Mutating a minibinder against a Jeotgalibacillus STAS domain protein

Target, a STAS domain-containing protein from Jeotgalibacillus: MNDIEKLTHENLVLTKKVQELESTIEDLSAPIISSIIPDTILVPLLGQLSDYRFNHIQSKILQGCVNRQIEHAVIDFTGLTYEDLDENGFELLSRQIDDLTGALQLMGIETLYVGFSPILIQRMVEYGQINLATIHAFSTFRTALQYLMDKKGLVFEKKELV

Starting binder, 92 residues: SEEEKEEKGMERYELGEKALPEQKELRRKIEEKKGKVSKEEFKKITKELMTELQKDLAEIAEEFAKGKKFEEAKEDIDDVFERIAEELEKKL

Co-folded model of the target and the binder:
Amino acid sequence: MNDIEKLTHENLVLTKKVQELESTIEDLSAPIISSIIPDTILVPLLGQLSDYRFNHIQSKILQGCVNRQIEHAVIDFTGLTYEDLDENGFELLSRQIDDLTGALQLMGIETLYVGFSPILIQRMVEYGQINLATIHAFSTFRTALQYLMDKKGLVFEKKELV
Amino acid sequence: SEEEKEEKGMERYELGEKALPEQKELRRKIEEKKGKVSKEEFKKITKELMTELQKDLAEIAEEFAKGKKFEEAKEDIDDVFERIAEELEKKL
């Protein structure tokens, strides 16, 4: 095997390894958690956001709702970083959020977004044309939880300790 | 039955999975028109088309939840995207 063939082979092996590592990071960075609130999943997003990561996250969320009676999905942006996004990045993110909302809506799932910082909202409105009337965004998980409790007719009551 | 619940869940997933690439393709077609009008008019028309799309998809989701057949819901999704694409060509 000559030097060019050896380098080409090593490049292919490394490329596959990188792809496997990226897939593993994606699997670990958007867990899908069943909620104590009925028919609700929680999806905390972690790490640095990129175009490729959110496309994978969209598919993972849809897959996580397969064969379930899910009515609500709470997607939490609190753990994400987006300091490296430019105008095009925020525009794309806004499109991806809208597209995810629409796809889940077809599945009968209402999407709640948590952890949109004021700056993220400002950037998405400025660059991304996001339609705030069609998405449910909450500053904290607590307020989203209160909304879900009200919508489902649930209350927390303190139990007597035995 | 448990088999009926699994089939219904898979059907809902397939509707959502179908819509993701169709939304991406529609946005690609819209982007191809970006230079045909002013930036302000482009943004206005894009918002109108995507708002109409979201409304139509919501109606399909409601009809499917009320008992519309899976194959009819799939056709309705295709029809909505085709109609929106025709509106795009007329406006841009």
């Amino acid at each position: 095997m000559n030097d060019i063939e050896k380098l080409t082979h090593e490049n292919l092996v490394l490329t596959k390894k990188v792809q496997e590592l990226e897939s593993t990071i994606e699997d670990l960075s958007a867990p899908i958690i069943s909620s104590i609130i009925p028919d609700t999943i929680l999806v905390p997003l972690l790490g640095q956001l990129s175009d490729y990561r959110f496309n994978h996250i969209q598919s993972k969320i849809l897959q996580g709702c397969v064969n379930r009676q899910i009515e609500h999905a709470v997607i939490d942006f609190t753990g994400l970083t987006y300091e490296d996004l430019d105008e095009n990045g925020f525009e794309l993110l806004s499109r991806q959020i809208d597209d995810l909302t629409g796809a889940l809506q077809l599945m009968g799932i209402e999407t709640l977004y948590v952890g949109f910082s004021p700056i993220l909202i400002q950037r998405m409105v400025e660059y991304g044309q996001i339609n705030l009337a069609t998405i449910h965004a909450f500053s904290t998980f607590r307020t989203a939880l209160q909304y879900l409790m009200d919508k489902k007719g649930l209350v927390f009551e303190k139990k007597e300790l035995v | 039955s448990e088999e009926e619940k699994e089939e219904k869940g898979m059907e809902r997933y397939e509707l959502g999975e179908k819509a993701l690439p169709e939304q991406k393709e529609l946005r690609r077609k819209i982007e191809e028109k970006k230079g045909k009008v002013s930036k302000e008019e482009f943004k206005k028309i894009t918002k109108e088309l995507m708002t109409e799309l979201q409304k139509d998809l919501a109606e399909i989701a409601e009809e499917f939840a009320k008992g519309k057949k899976f194959e009819e819901a799939k056709e309705d999704i295709d029809d909505v995207f085709e109609r929106i694409a025709e509106e795009l060509e007329k406006k841009l």

The site is largely helical. It includes the target's nonpolar Leu62, Val66, Ala103, Leu106 and Met107, and its charged Glu91, Arg95 and Asp99. All mutations are in the binder. Every structure and every effect on binding here comes from computation, not experiment.

1. With tyrosine in place of Gln23, histidine in place of Arg27 and glutamate in place of Arg28, is predicted binding stronger or weaker? Result: Stronger. On helix 1, Tyr23 trades a backbone hydrogen bond to target Asp99 for added packing on target Gly102. His27 hydrogen-bonds to Asp99 instead of forming a salt bridge, and plausibly eases repulsion with target Arg95. Position 28 has no lasting contact either way. All three carry forward as the running best.

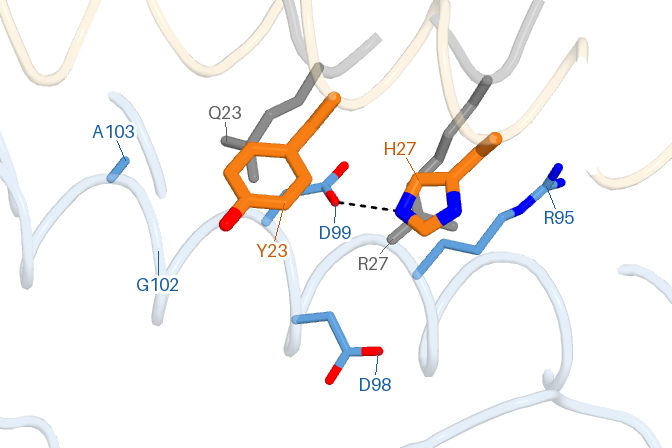
Arg27 to histidine and Gln23 to tyrosine near target Arg95, Asp99 and Gly102, with old side chains gray, new ones orange and target residues blue. These views use one predicted model apiece and draw its polar contacts as dashes; the text goes by what most predictions agree on, which may be fewer bonds.

2. Which way does predicted affinity move with serine in place of Tyr13, tyrosine in place of Glu17 and methionine in place of Ile60? Result: Sharply downward. No reliable bound arrangement emerges. In the running best, Tyr13 covers target Leu62, Gln63, Val66 and Met107, while Glu17 touches target Leu62 and Ile60 target Leu106. Tiny serine probably leaves the nonpolar patch uncovered.

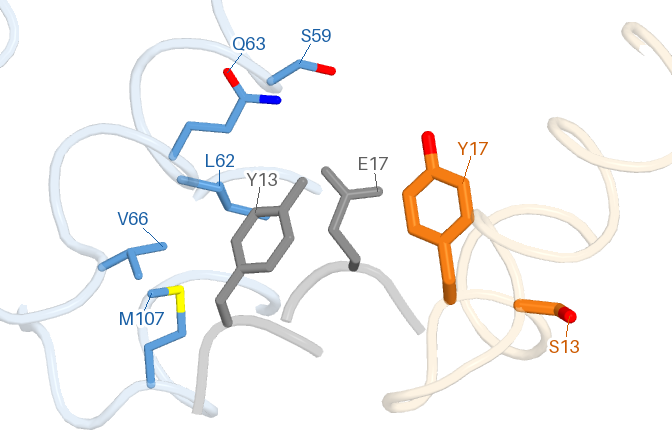
Tyr13 to serine and Glu17 to tyrosine, with target Leu62, Gln63, Val66 and Met107.

3. How do aspartate in place of Glu31 and threonine in place of Phe42 affect the modelled bound state? Result: It is stabilised. Both acids at 31 lie near target Glu91, but the shorter Asp31 restores a salt bridge to target Arg95 that the starting design had. Thr42, on helix 2, gives up only a glancing contact with target Gln129, which binder Thr46 now packs against. Either mutation may be responsible, and both join the running best.

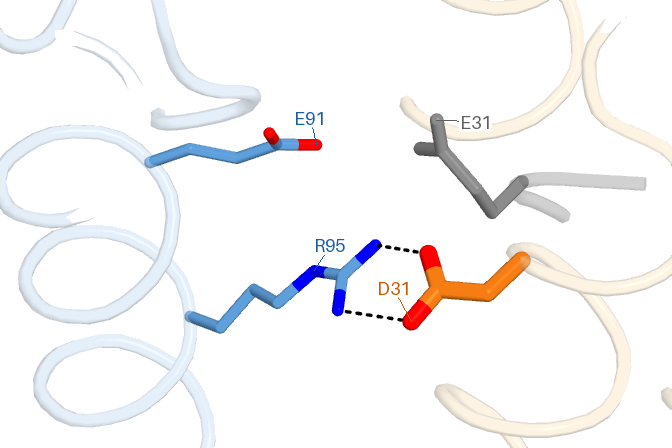
Glu31 to aspartate, with target Glu91 and Arg95.

4. Suppose we put glutamine in place of Tyr23 and arginine in place of Lys34: what happens to predicted binding? Result: It decreases greatly, and the binder's placement becomes uncertain. Tyr23 packs on target Asp99 and Gly102, and Lys34, in a loop, pairs with target Glu91 close to Arg95. The starting design accommodates Gln23 and arginine keeps the charge, so the size of the drop is unexplained.

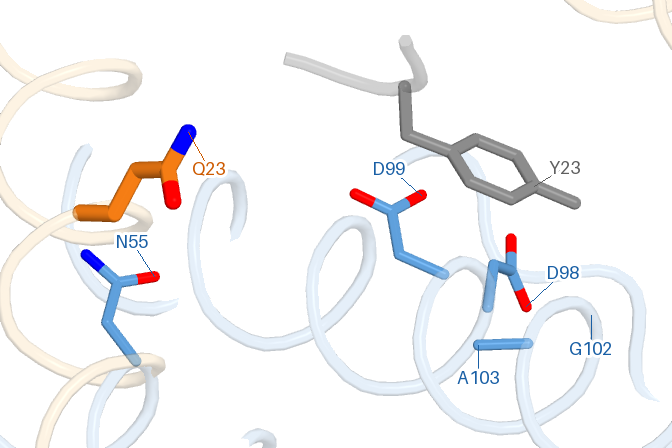
Tyr23 to glutamine, with target Asp98, Asp99 and Gly102.

5. Would phenylalanine in place of Tyr13 and asparagine in place of Gln54 make a stronger or weaker predicted binder? Result: Neither; it is comparable. Phe13 keeps tyrosine's packing, suggesting that the hydroxyl is dispensable. The shorter Asn54, on helix 2, loses the hydrogen bond to the backbone of target Asp98. The running best stands.

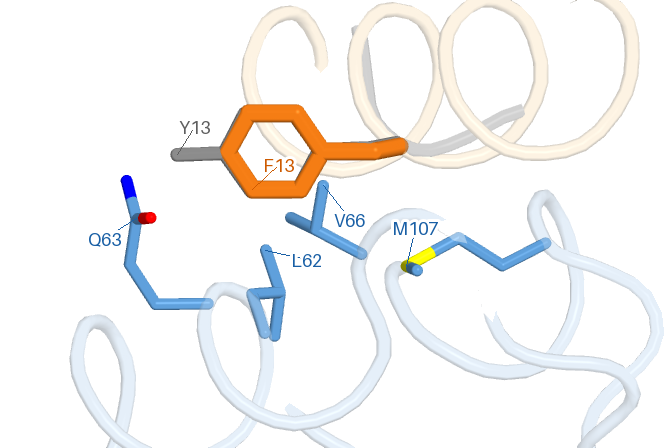
Tyr13 to phenylalanine, with target Leu62, Gln63, Val66 and Met107.

6. Where does predicted affinity go with threonine in place of Arg12 and valine in place of Leu15? Result: Far downward, with no dependable complex modelled. Arg12 packs on target Met107 and hydrogen-bonds to its backbone, while Leu15 only grazes target Leu106. Threonine probably lacks the reach, and both new residues are beta-branched, which could weaken helix 1.

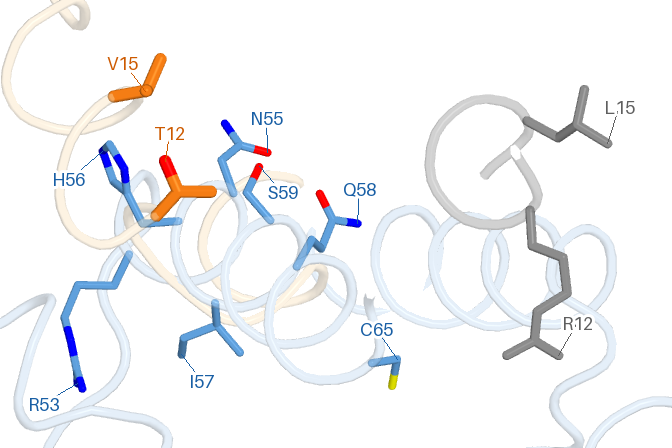
Arg12 to threonine and Leu15 to valine, with target Arg53, Asn55 and Gln58.

7. What do aspartate in place of Glu17 and glutamate in place of Lys47 do to the modelled bound state? Result: It is strongly destabilised. The binder shifts. Asp17 largely withdraws from target Leu62, Glu47 loses lysine's packing on target Asn131, and binder Lys43 releases the backbone of target Glu126. Reversing a charge near this acidic part of the target may contribute.

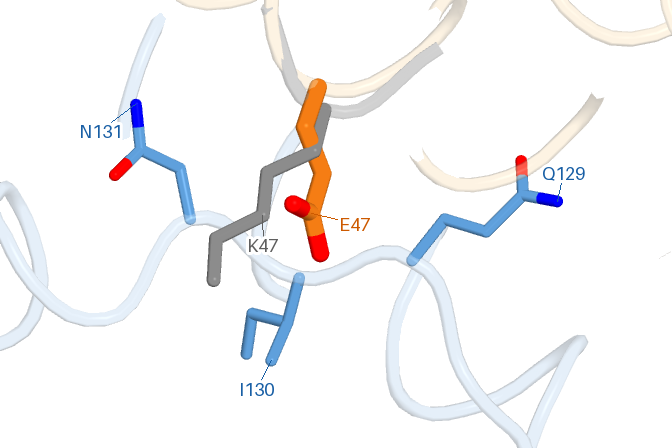
Lys47 to glutamate, with target Gln129, Ile130 and Asn131.

8. If we introduce asparagine in place of Met50 and histidine in place of Gln54, what happens to predicted binding? Result: It stays about level. Asn50 hydrogen-bonds to target Asp98, where methionine has no stable contact. His54 keeps the bond to that residue's backbone and adds packing on it and on target Thr101. The cost of removing water from polar groups may offset these gains. Neither mutation is kept.

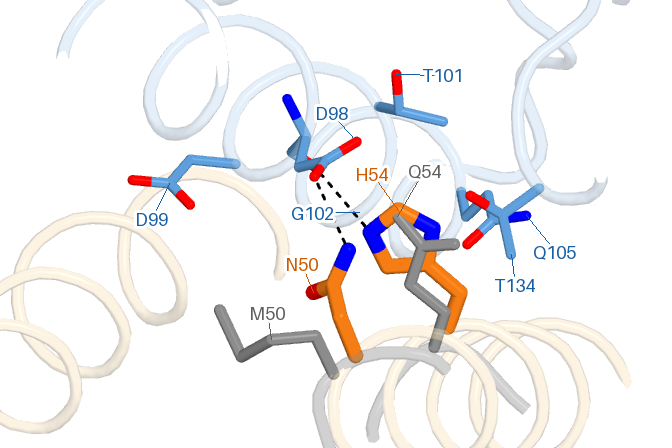
Gln54 to histidine and Met50 to asparagine, with target Asp98 and Thr101.

9. Is the binder predicted to be stronger or weaker with methionine in place of Tyr13, arginine in place of His27 and leucine in place of Gln54? Result: Much weaker. Of tyrosine's target contacts, Met13 keeps only Val66. Arg27 pairs with target Asp99 but brings positive charge near Arg95. Leu54 exchanges its bond to target Asp98 for contacts with Thr101, Gln105 and Thr134. Lost coverage at 13 is a plausible cause.

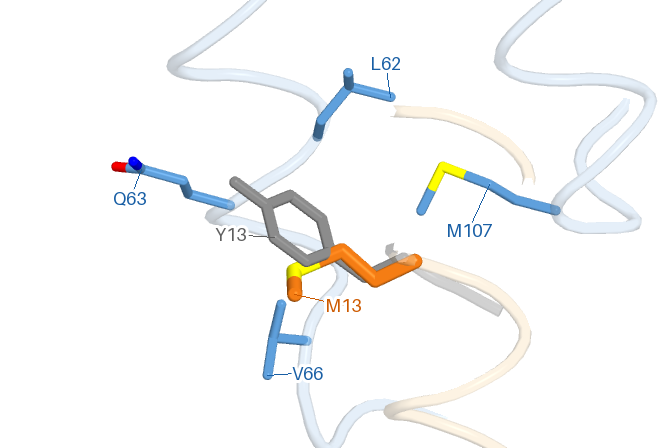
Tyr13 to methionine, with target Leu62, Gln63, Val66 and Met107.

10. In which direction does predicted affinity move with methionine in place of Gly9, tryptophan in place of Arg12 and leucine in place of Gln54? Result: Steeply downward. The model finds no convincing placement. Gly9 has no regular target contact, but Arg12 and Gln54 bond to the backbone of target Met107 and Asp98, respectively. Losing those anchors, or adding bulk to helix 1, could be responsible.

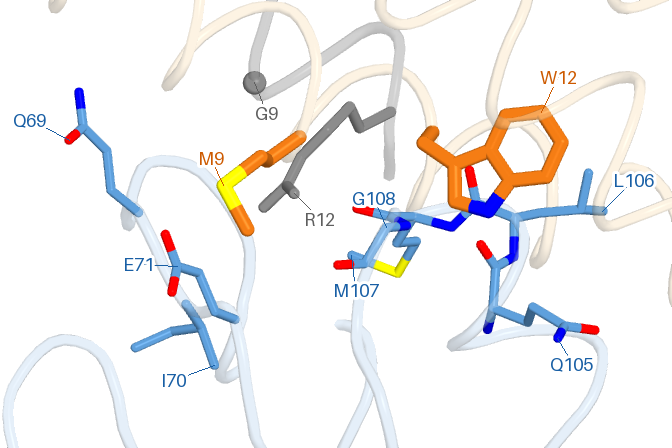
Arg12 to tryptophan and Gly9 to methionine, with target Leu106, Met107 and Gly108.

11. How does the modelled bound state respond to leucine in place of Met10 and glutamine in place of His27? Result: It is destabilised. Position 10 only brushes target Val66 and Asn67 either way. Gln27 still packs on target Arg95 but loses histidine's packing and hydrogen bond with Asp99, the likelier cause. Binder Lys47 also leaves target Asn131.

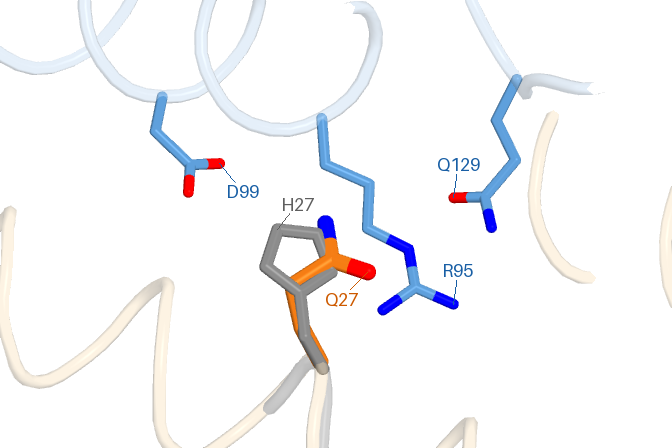
His27 to glutamine, with target Arg95 and Asp99.

12. Say we put lysine in place of Arg12 and leucine in place of Asp31: what becomes of predicted binding? Result: It decreases greatly, leaving no trustworthy bound structure. Lysine keeps the charge but may not reproduce arginine's hold on target Met107. Leucine cannot form aspartate's salt bridge with target Arg95, and seems ill suited to these charged surroundings.

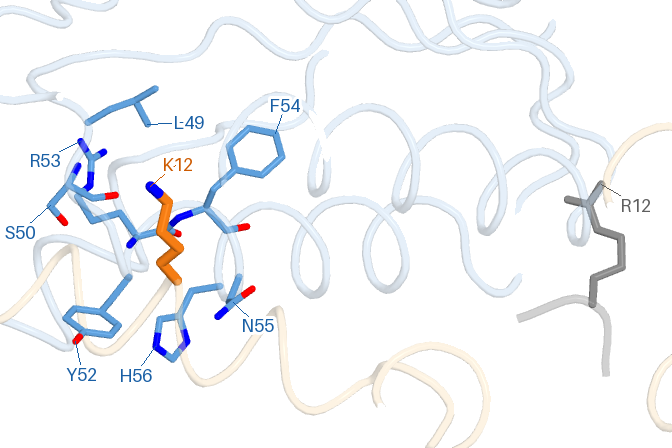
Arg12 to lysine, with target Tyr52, Arg53 and Phe54.

13. Do arginine in place of Tyr23, glutamine in place of His27 and leucine in place of Asp31 give a stronger or weaker predicted binder? Result: Far weaker. The complex cannot be modelled with confidence. The original residues run along one face of helix 1, meeting target Gly102, Asp99 and Arg95. The variant removes a ring and an acid, and probably the hydrogen bond at 27, as in variant 11.

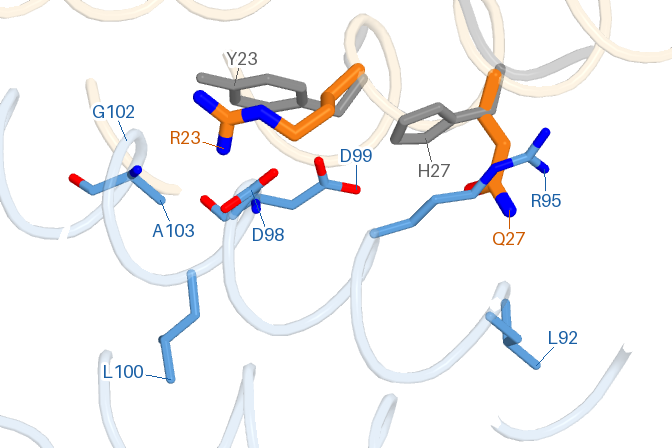
Tyr23 to arginine and His27 to glutamine, with target Arg95, Asp99 and Gly102.

14. Which way do phenylalanine in place of Tyr13, glutamate in place of Leu15 and leucine in place of Asp31 move predicted affinity? Result: A long way down, without a credible placement. Phe13 is tolerated in variant 5, so suspicion falls on the new charge at 15, near target Leu106, or the lost salt bridge to target Arg95.

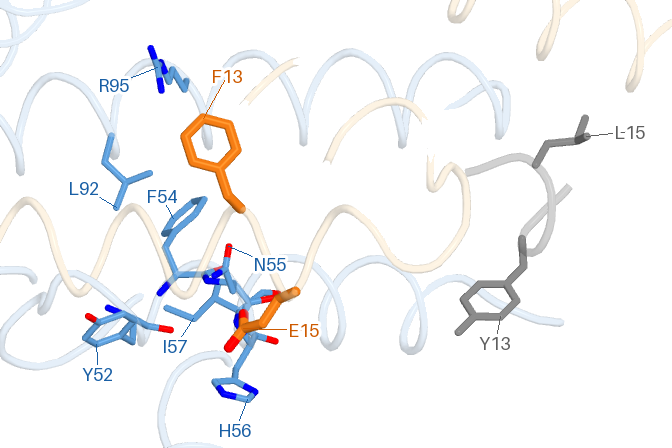
Tyr13 to phenylalanine and Leu15 to glutamate, with target Tyr52, Phe54 and Asn55.

15. What is the impact on the modelled bound state of alanine in place of Gly16, lysine in place of Glu17 and arginine in place of His27? Result: It is essentially unaltered. Ala16 packs on target Leu62, Ala103 and Met107, which glycine only skims, while Lys17 loosens its contact with Leu62. Arg27 again pairs with target Asp99 beside Arg95, so histidine alone may not explain variant 1. The running best is retained.

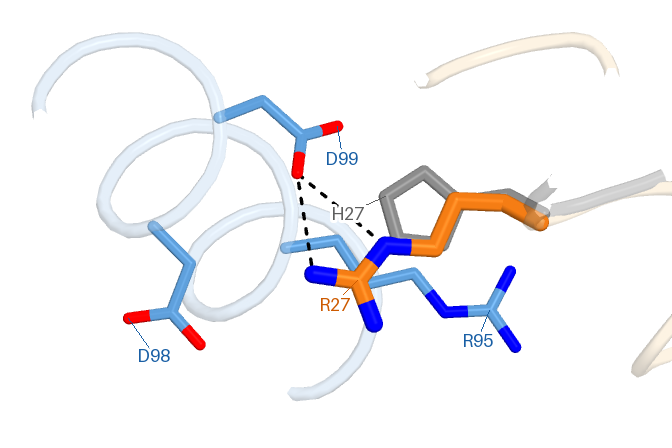
His27 to arginine, with target Arg95, Asp98 and Asp99.

16. Suppose we introduce phenylalanine in place of Tyr23, arginine in place of Lys43 and serine in place of Thr51: what happens to predicted binding? Result: It stays roughly the same. Phe23 preserves packing on target Asp99 and Gly102, so the ring appears sufficient. Arg43 keeps the backbone bond to target Glu126, loses that to Val125 and packs on Gln129. Ser51 loses the hydrogen bond to target Asn131. None is carried forward.

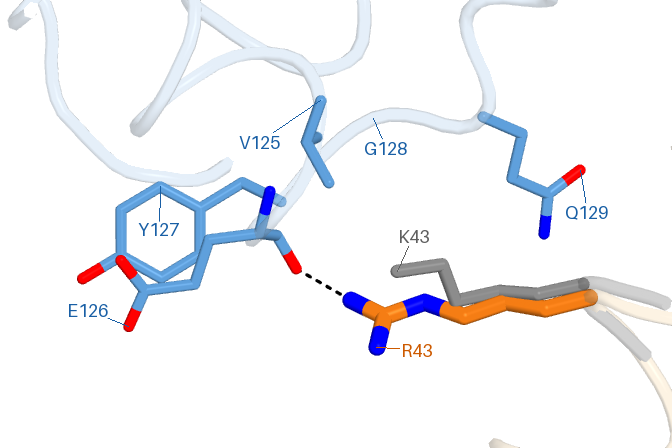
Lys43 to arginine, with target Val125, Glu126 and Gln129.

17. With leucine in place of Tyr13 and glutamine in place of Leu20, is predicted binding stronger or weaker? Result: Weaker. Leu13 keeps target Leu62, Gln63 and Val66 but misses Met107. Leu20 nestles among target Gln58, Leu62, Asp99 and Ala103, whereas polar Gln20 only grazes Asn55 and Gln58. Both mutations thin the nonpolar packing, a likely reason for the decline.

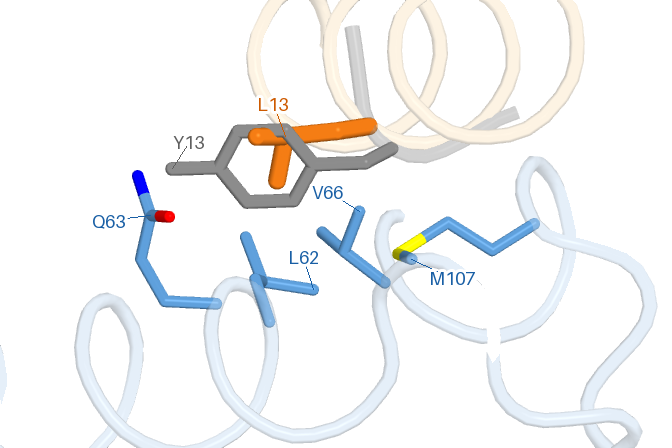
Tyr13 to leucine, with target Leu62, Gln63, Val66 and Met107.

The overall best is variant 3, carrying Tyr23, His27, Glu28, Asp31 and Thr42. Its interface is modelled confidently, and its predicted binding is far better than the starting design's.

Final binder: SEEEKEEKGMERYELGEKALPEYKELHEKIDEKKGKVSKEETKKITKELMTELQKDLAEIAEEFAKGKKFEEAKEDIDDVFERIAEELEKKL

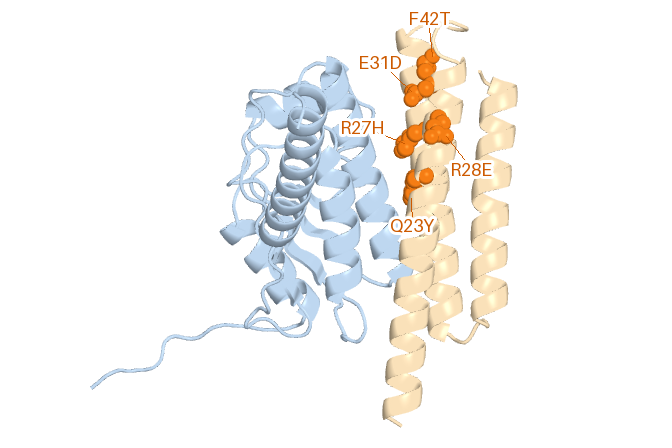
The final complex, with the target pale blue, the binder pale orange and side chains that differ from the start as orange spheres.

What does this target want from a binder? Every variant combines mutations, so preferences at single positions are inferences. The predictions favor an aromatic ring at binder position 13 over target Leu62, Val66 and Met107, leucine at 20 beside it, and another ring at 23 against target Gly102. They favor arginine at 12 for the backbone of target Met107, histidine or arginine at 27 for target Asp99, aspartate at 31 for target Arg95, and lysine at 34 for target Glu91.

On helix 2, the predictions favor a positive residue at binder position 43, lysine at 47, and a polar residue at 54, near target Asp98. Binder Leu57, Ile60, Ala61 and Ile77 surround target Leu106, though this cluster is scarcely tested. The changes to avoid are those that recur in poorer predictions: replacing binder Arg12 or Leu15, removing the ring at 13 or 23, glutamine at 27, and leucine at 31 or 54.